Scientist: The target is 3-hydroxymyristoyl-(acyl carrier protein) dehydratase.

Target sequence: MHIKDTLPHRYPFLMIDKVTNVKQGESVTGYKLITNNEWFINDSQKHMPHMLIVEALAQLSAFVHISDSDGLGFLSSLDGVTFHEKAYPGDKLNLHYELTRNRRGFVLGKGTATVNNQPIVTIEKLLIYQTE

Starting nanobody: EVQLVESGGGLVKPGGSLRLSCAASGFTLSRGIAAWFRQAPGKEREFVSAIYIDGSTYYADSVKGRFTISRDNAKNSLYLQMNSLRAEDTAVYYCAAEQMFLGYGPATYWGQGTLVTVSS

Predicted starting complex, target first:
Amino acid sequence: MHIKDTLPHRYPFLMIDKVTNVKQGESVTGYKLITNNEWFINDSQKHMPHMLIVEALAQLSAFVHISDSDGLGFLSSLDGVTFHEKAYPGDKLNLHYELTRNRRGFVLGKGTATVNNQPIVTIEKLLIYQTE
Amino acid sequence: EVQLVESGGGLVKPGGSLRLSCAASGFTLSRGIAAWFRQAPGKEREFVSAIYIDGSTYYADSVKGRFTISRDNAKNSLYLQMNSLRAEDTAVYYCAAEQMFLGYGPATYWGQGTLVTVSS
Repeated sequence: MHIKDTLPHRYPFLMIDKVTNVKQGESVTGYKLITNNEWFINDSQKHMPHMLIVEALAQLSAFVHISDSDGLGFLSSLDGVTFHEKAYPGDKLNLHYELTRNRRGFVLGKGTATVNNQPIVTIEKLLIYQTE
Repeated sequence: EVQLVESGGGLVKPGGSLRLSCAASGFTLSRGIAAWFRQAPGKEREFVSAIYIDGSTYYADSVKGRFTISRDNAKNSLYLQMNSLRAEDTAVYYCAAEQMFLGYGPATYWGQGTLVTVSS
């Protein structure tokens, strides 16, 4: 799957390198490869900021409904966000999003980011408001 | 139409201060990540500072303690307060922003840049 054919995000805010599995209307899986050359890595910031991992999960959610929609979507709320561990340069950050409800423009789902099956970030409720 | 317009650049002596502004129109700046990047002559564009939707901030090592990023949601504007300026801070400063999720159309926006020159 070609990320840039679906997501309009570009440098510096495109946070997904590949989408590996899409179950339309249900779930999506992908990953980001974290490198030493990321703009957010420096001598005093040795790991990927957890808020950027949250961003990655929000971006991944767009793939659960691939369409030619004119609508705009934006993050409405986050609930149950837990920062478990850190992800470092050299890690493959695995991302999973699962849709739980889609009603009247509100798209609710869950997000999980892992490295080697260790939880990094989990989000119990990720709510996106999508205009028509 | 979405626009990011930087202002506040100029000539300043070493040790001086400047405040850069970035006015956003056509979208709500606080619903995504906003950042400052800079490009000195002959160099690649480099990260300066970012502010995330929850207000948390990030800085490049070279500017920590001297630069402060902020966002005014009522004015839909991003700021960079630059103190203790050095010659190596000379660059064109760019505002960049995104909406966290977008269905159709661009989701990553750049301004045209504002020049900061630090010279005696």

Colleague: Every structure and outcome here is computed, and none is measured in a lab.

Scientist: Numbering sequentially along each chain, what do the binder changes p.Gln99Thr and p.Ala107Trp do in CDR3?

Colleague: They give a predicted loss. Position 99 only grazes target His9 either way. Ala107 rests against target Pro8 and His9, whereas the much larger tryptophan keeps only Pro8, so the added bulk may fit poorly.

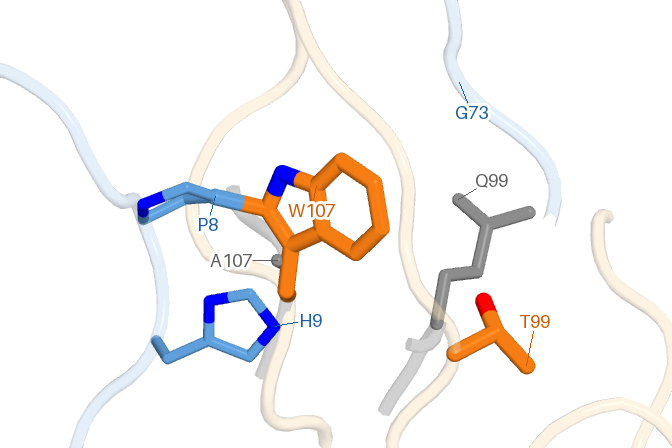
The changes p.Ala107Trp and p.Gln99Thr near target Pro8, His9 and Gly73, with old side chains gray, new ones orange and target residues blue. Each close-up shows one of several predicted models, with close polar atoms joined by dashes; the description keeps to bonds found in a majority of the models.

Scientist: What about p.Phe101Tyr, also in CDR3?

Colleague: The prediction is essentially unchanged, so the starting design remains the template. The ring leaves target Ala62, Gly73 and Ile128 for Pro8, perhaps trading one resting place for a comparable one.

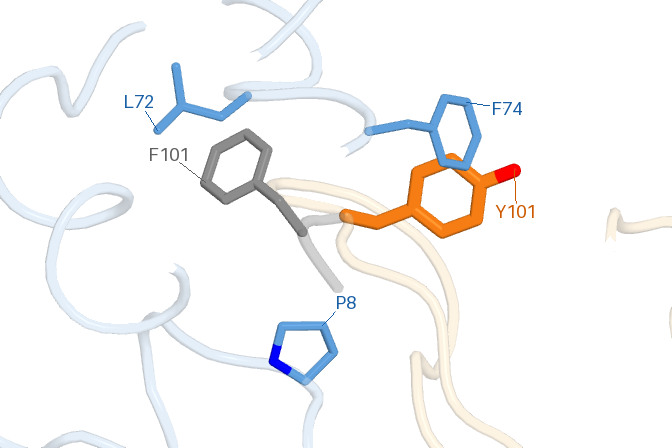
The change p.Phe101Tyr near target Pro8, Leu72 and Phe74, with the old binder laid onto the new pose.

Scientist: And p.Ala50Val in CDR2?

Colleague: That is a predicted gain, and this candidate becomes the template. Alanine hardly reaches target Trp39, while valine's extra methyl groups pack against it, plausibly filling a hydrophobic gap. The binder also shifts: its Tyr58 leaves target Pro49 and hydrogen-bonds to Asn42, and its Gln99 meets target Leu72.

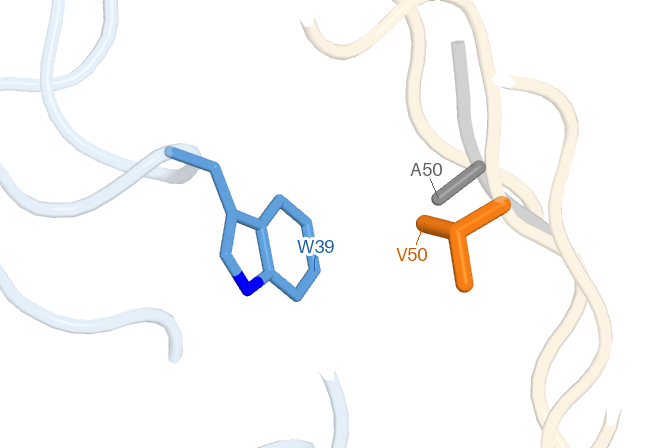
The change p.Ala50Val beside target Trp39.

Scientist: How do p.Ile53Ser and p.Asp54Leu in CDR2 fare with p.Tyr104Ala in CDR3?

Colleague: The calculation favors them, and all three enter the template. Ser53 keeps isoleucine's contact with target Leu75 and adds backbone and side-chain hydrogen bonds to Glu55. Asp54 only skims target Met51, but leucine lies against the strand residues Leu75, Ser77 and Leu78. Position 104 makes little contact either way, so CDR2 seems the likelier source of the gain.

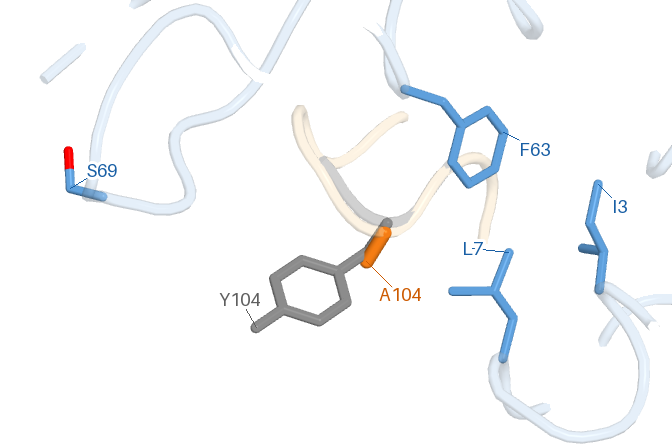
The change p.Tyr104Ala near target Leu7, Phe63 and Ser69.

Scientist: What happens with p.Ser53Asn?

Colleague: It is disfavored. Asparagine hydrogen-bonds to the backbone of target Leu75 but gives up serine's bonds to Glu55. The short hydroxyl probably suits that carboxylate better than the longer amide does.

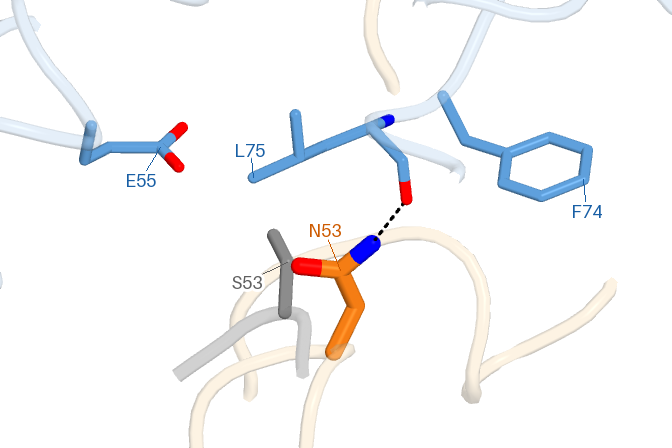
The change p.Ser53Asn near target Glu55, Phe74 and Leu75.

Scientist: Suppose p.Arg31Thr in CDR1 comes with p.Tyr52Gly and p.Tyr58Pro in CDR2.

Colleague: The predicted loss is large. Position 31 still meets target Phe74, but glycine nearly abandons the Met51, Leu52 and Glu55 surface that binder Tyr52 covers. Proline touches only target Met51, forfeiting tyrosine's hydrogen bonds to Phe40 and Asn42 and its packing against Phe40, Gln45 and Pro49. Removing both rings is the likely cost, though their shares are unknown.

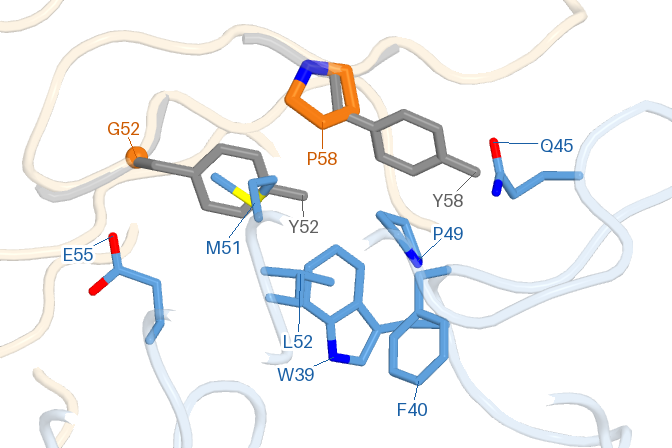
The changes p.Tyr58Pro and p.Tyr52Gly near target Phe40, Pro49, Met51 and Leu52.

Scientist: What about p.Arg31Lys, p.Leu54Phe and p.Ala107Met, one in each loop?

Colleague: This candidate is disfavored by the calculation. Lys31 retains target Phe74, Phe54 adds target Ser76 to leucine's contacts, and Met107 reaches target Arg10 where alanine has no steady partner. Elsewhere, binder Phe37 loses target Trp39 and binder Ser53 loses target Leu75, suggesting that the bigger side chains disturb the fit.

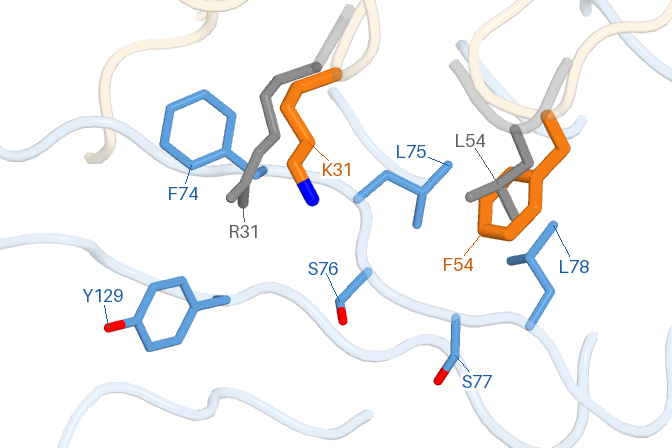
The changes p.Leu54Phe and p.Arg31Lys along target Phe74 to Leu78.

Scientist: And p.Arg31Val with p.Ala97His and p.Glu98His at the start of CDR3?

Colleague: They bring a large predicted loss. In the template, Arg31 meets target Phe74, Ala97 grazes target Phe13, and Glu98 packs against that ring and hydrogen-bonds to target Gln59. The candidate cannot be placed reliably, so there are no new contacts to explain the result.

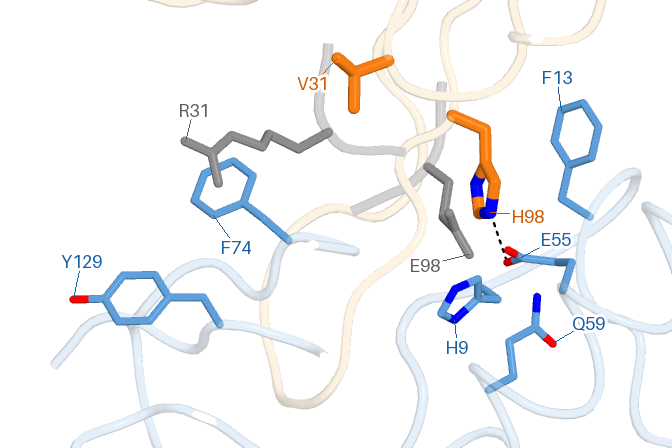
The changes p.Glu98His and p.Arg31Val with target Phe13, Glu55, Gln59 and Phe74.

Scientist: How does p.Tyr52Pro do alongside p.Gly105Val in CDR3?

Colleague: The pair is disfavored. Val105 reaches target Leu14, where glycine only brushes Ala62 and Phe63. Pro52, however, loses the packing against target Met51 and Leu52. That lost hydrophobic cover may be responsible, though both changes also restrict the backbone.

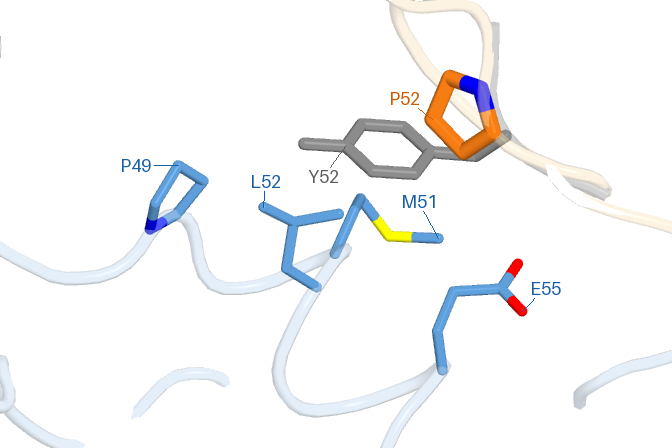
The change p.Tyr52Pro near target Met51, Leu52 and Glu55.

Scientist: What comes of p.Tyr52Leu, p.Leu54Asp and p.Gln99Arg?

Colleague: A predicted loss. Leu52 keeps target Met51 and Leu52, though not Glu55. Asp54 leaves the target's Leu75 strand for Met51, and Arg99 lets go of target Leu72. Binder Ser53 also loses its bonds to target Glu55. Both new charges replace residues lying against target leucines, which may be the difficulty.

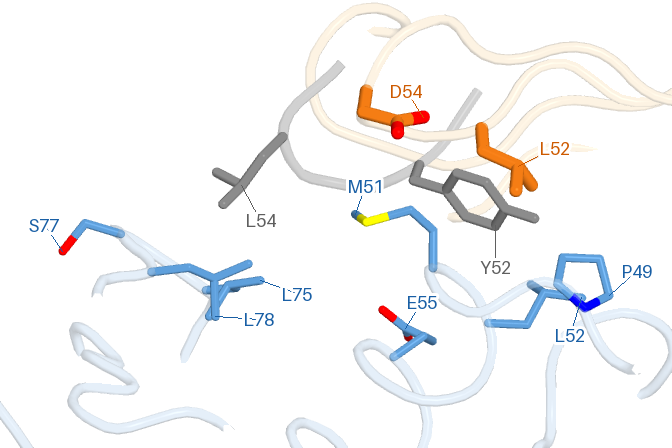
The changes p.Tyr52Leu and p.Leu54Asp near target Met51, Glu55, Leu75 and Leu78.

Scientist: And p.Leu54Asp alone?

Colleague: It is strongly disfavored. Aspartate again exchanges target Leu75, Ser77 and Leu78 for Met51, the binder shifts, and its Ser53 loses the backbone bond to target Glu55. This isolates position 54, where burying a carboxylate against leucines is probably costly. The contacts don't explain why the loss is milder in the previous combination.

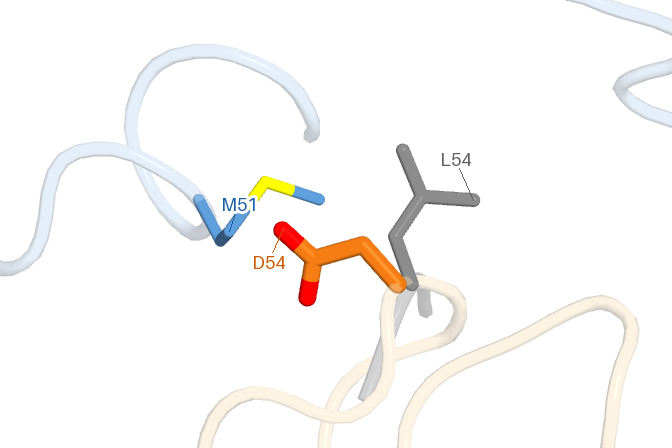
The change p.Leu54Asp beside target Met51, with the old binder laid onto the new pose.

Scientist: What about p.Ile33His in CDR1, with p.Tyr52Lys and p.Phe101Trp?

Colleague: The calculation heavily disfavors them, and the candidate's placement is too uncertain to read. In the template, Ile33 meets target Phe13 and Glu55, Tyr52 covers the target's Met51 patch, and Phe101 touches target Leu72. Polar groups may suit the first two sites poorly, but no single change can be blamed.

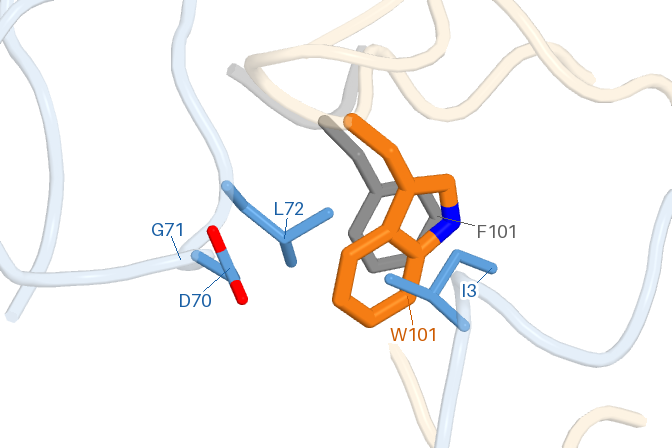
The change p.Phe101Trp with target Asp70, Gly71 and Leu72.

Scientist: Take p.Ser56Ile in CDR2, plus p.Ala97Ile and p.Leu102Thr in CDR3.

Colleague: Together they give a large predicted loss. Ile56 firms up a faint contact with target Met51, and position 97 still only grazes target Phe13. Thr102 keeps the backbone bond to target Gly71 but sheds leucine's packing against Ala62, Gly71 to Gly73, and Gln130. Binder Phe37 and Tyr58 lose contacts too, so the cause is hard to localize.

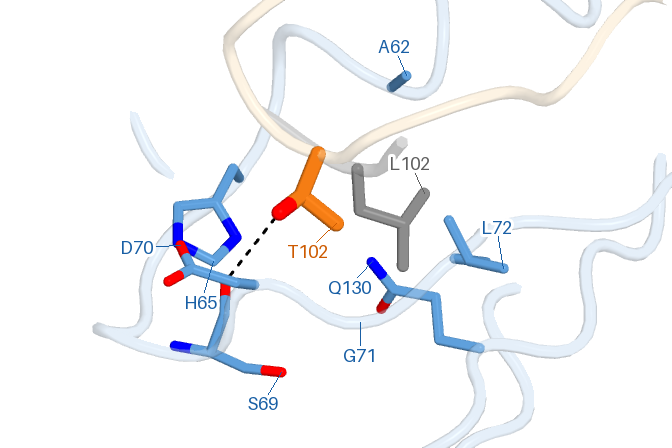
The change p.Leu102Thr near target Ala62, Gly71, Leu72 and Gln130.

Scientist: How do p.Ser53Tyr and the CDR3 change p.Met100Tyr fare?

Colleague: They are strongly disfavored. Tyr53 keeps a side-chain bond to target Glu55 but loses the backbone one. Met100 fits among target Gln59, Ala62, Gly73 and Ile128; tyrosine instead meets Ala58, Gly73 and Phe74, without the backbone bond to Gly73. Binder Leu54 also leaves target Leu75 and Leu78, so one or both rings may be too bulky.

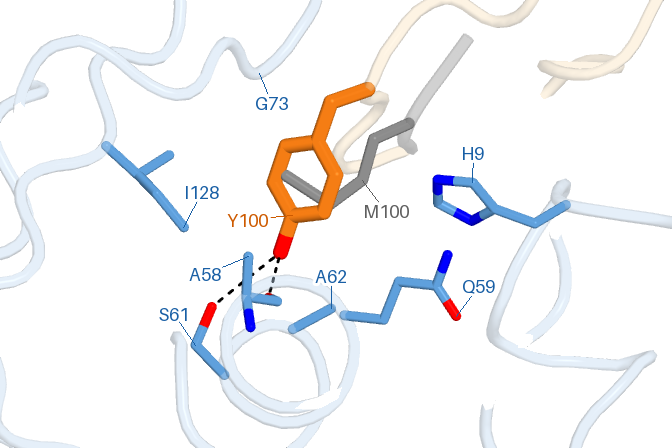
The change p.Met100Tyr among target Ala58, Gln59, Ala62 and Gly73.

Scientist: What about p.Tyr52Leu with p.Leu102Gly?

Colleague: The prediction stays about level, and the template is kept. Leucine covers target Met51, Leu52 and Glu55 as tyrosine does, suggesting that a ring is optional. Gly102 loses its packing but holds the backbone bond to target Gly71. Lost packing at 102 therefore seems insufficient to explain the large loss in the candidate carrying Thr102.

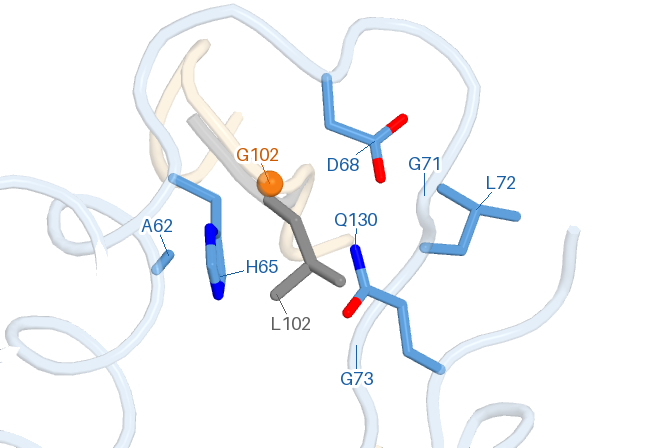
The change p.Leu102Gly near target Ala62, Gly71, Leu72 and Gln130.

Scientist: And p.Ile33Leu with p.Met100Leu?

Colleague: This is a predicted gain, and both join the template. Leu33 keeps target Phe13 and Glu55. Leu100 drops target Ile128 but retains Gln59, Ala62 and Gly73, including the backbone bond. Binder Phe37 regains target Tyr11, while binder Tyr52 loses target Glu55. The contacts don't clearly explain the gain; a subtly better shape fit is possible.

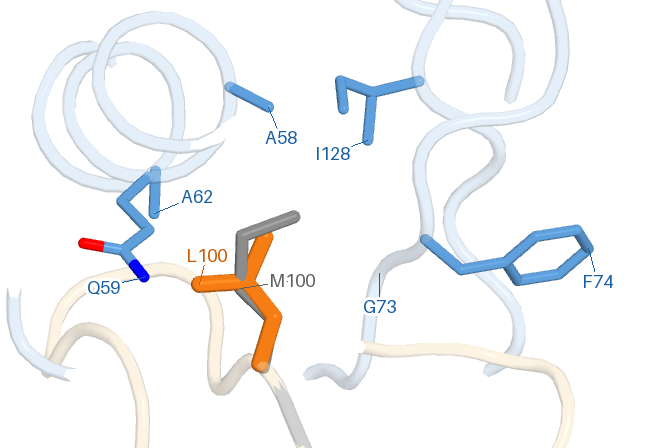
The change p.Met100Leu among target Gln59, Ala62, Gly73 and Ile128.

Scientist: What do p.Gln99Tyr and p.Gly103His do in CDR3?

Colleague: They produce a large predicted loss. Tyr99 keeps target Leu72 and adds Phe74. His103 reaches target Ile66 and Ser67 but lacks glycine's backbone bond to Ala62. The binder shifts, and its Phe37 loses target Tyr11 and Trp39. Glycine may allow a close approach to the helix that histidine prevents.

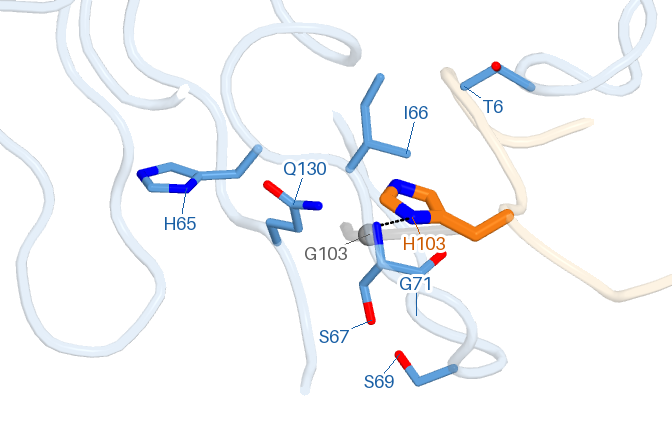
The change p.Gly103His near target Ile66 and Ser67, with the old binder laid onto the new pose.

Scientist: And p.Ala104Asp, p.Gly105Tyr and p.Thr108Phe, further along that loop?

Colleague: The calculation strongly disfavors them. Position 104 remains marginal, while Tyr105 turns glycine's faint contacts into packing against target Ile3, Leu7 and Phe63. Thr108 has a backbone bond to target His9 and rests against Tyr11, Pro12 and Phe13; phenylalanine loses that bond and meets His9, Arg10, Phe13 and Leu14. The new rings may displace the loop, though the added charge could contribute.

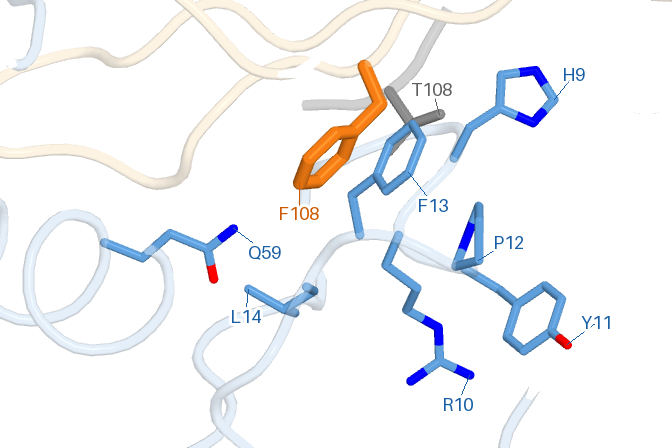
The change p.Thr108Phe beside target His9 to Leu14.

Scientist: Which design comes out best overall?

Colleague: The template carrying p.Ile33Leu, p.Ala50Val, p.Ile53Ser, p.Asp54Leu, p.Met100Leu and p.Tyr104Ala. It shows a large predicted gain over the start, with a confidently modelled interface.

Final sequence: EVQLVESGGGLVKPGGSLRLSCAASGFTLSRGLAAWFRQAPGKEREFVSVIYSLGSTYYADSVKGRFTISRDNAKNSLYLQMNSLRAEDTAVYYCAAEQLFLGAGPATYWGQGTLVTVSS

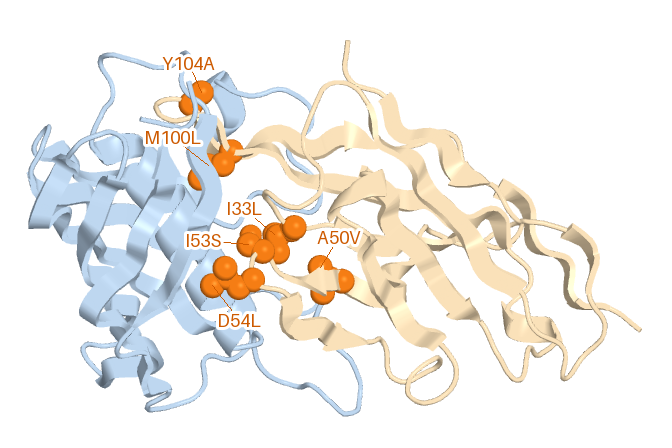
The whole final complex, with the target pale blue, the binder pale orange and side chains that differ from the start as orange spheres.

Scientist: So what does this target want from a binder?

Colleague: The predictions are clearest in CDR2, where single changes favor valine at 50 against target Trp39, serine at 53 bonding to target Glu55, and leucine at 54 on the target's Leu75 to Leu78 strand. Combined changes suggest a sizeable hydrophobic residue at 52, tyrosine or leucine, and keeping Tyr58.

The favored design also covers target Tyr11 to Phe13 with binder Leu33, Phe37, Thr108 and Trp110. Its CDR3 has an aliphatic residue at 100 and glycine at 103, and makes backbone bonds from positions 100, 102, 103 and 108 to target Gly73, Gly71, Ala62 and His9, respectively. Side chains at 101 and 102 appear more negotiable.

The predictions disfavor aspartate at 54 and asparagine at 53. Less certainly, since those changes come in groups, they disfavor glycine or proline at 52 and rings at 53, 100, 103 or 108, where extra bulk accompanies lost backbone hydrogen bonds.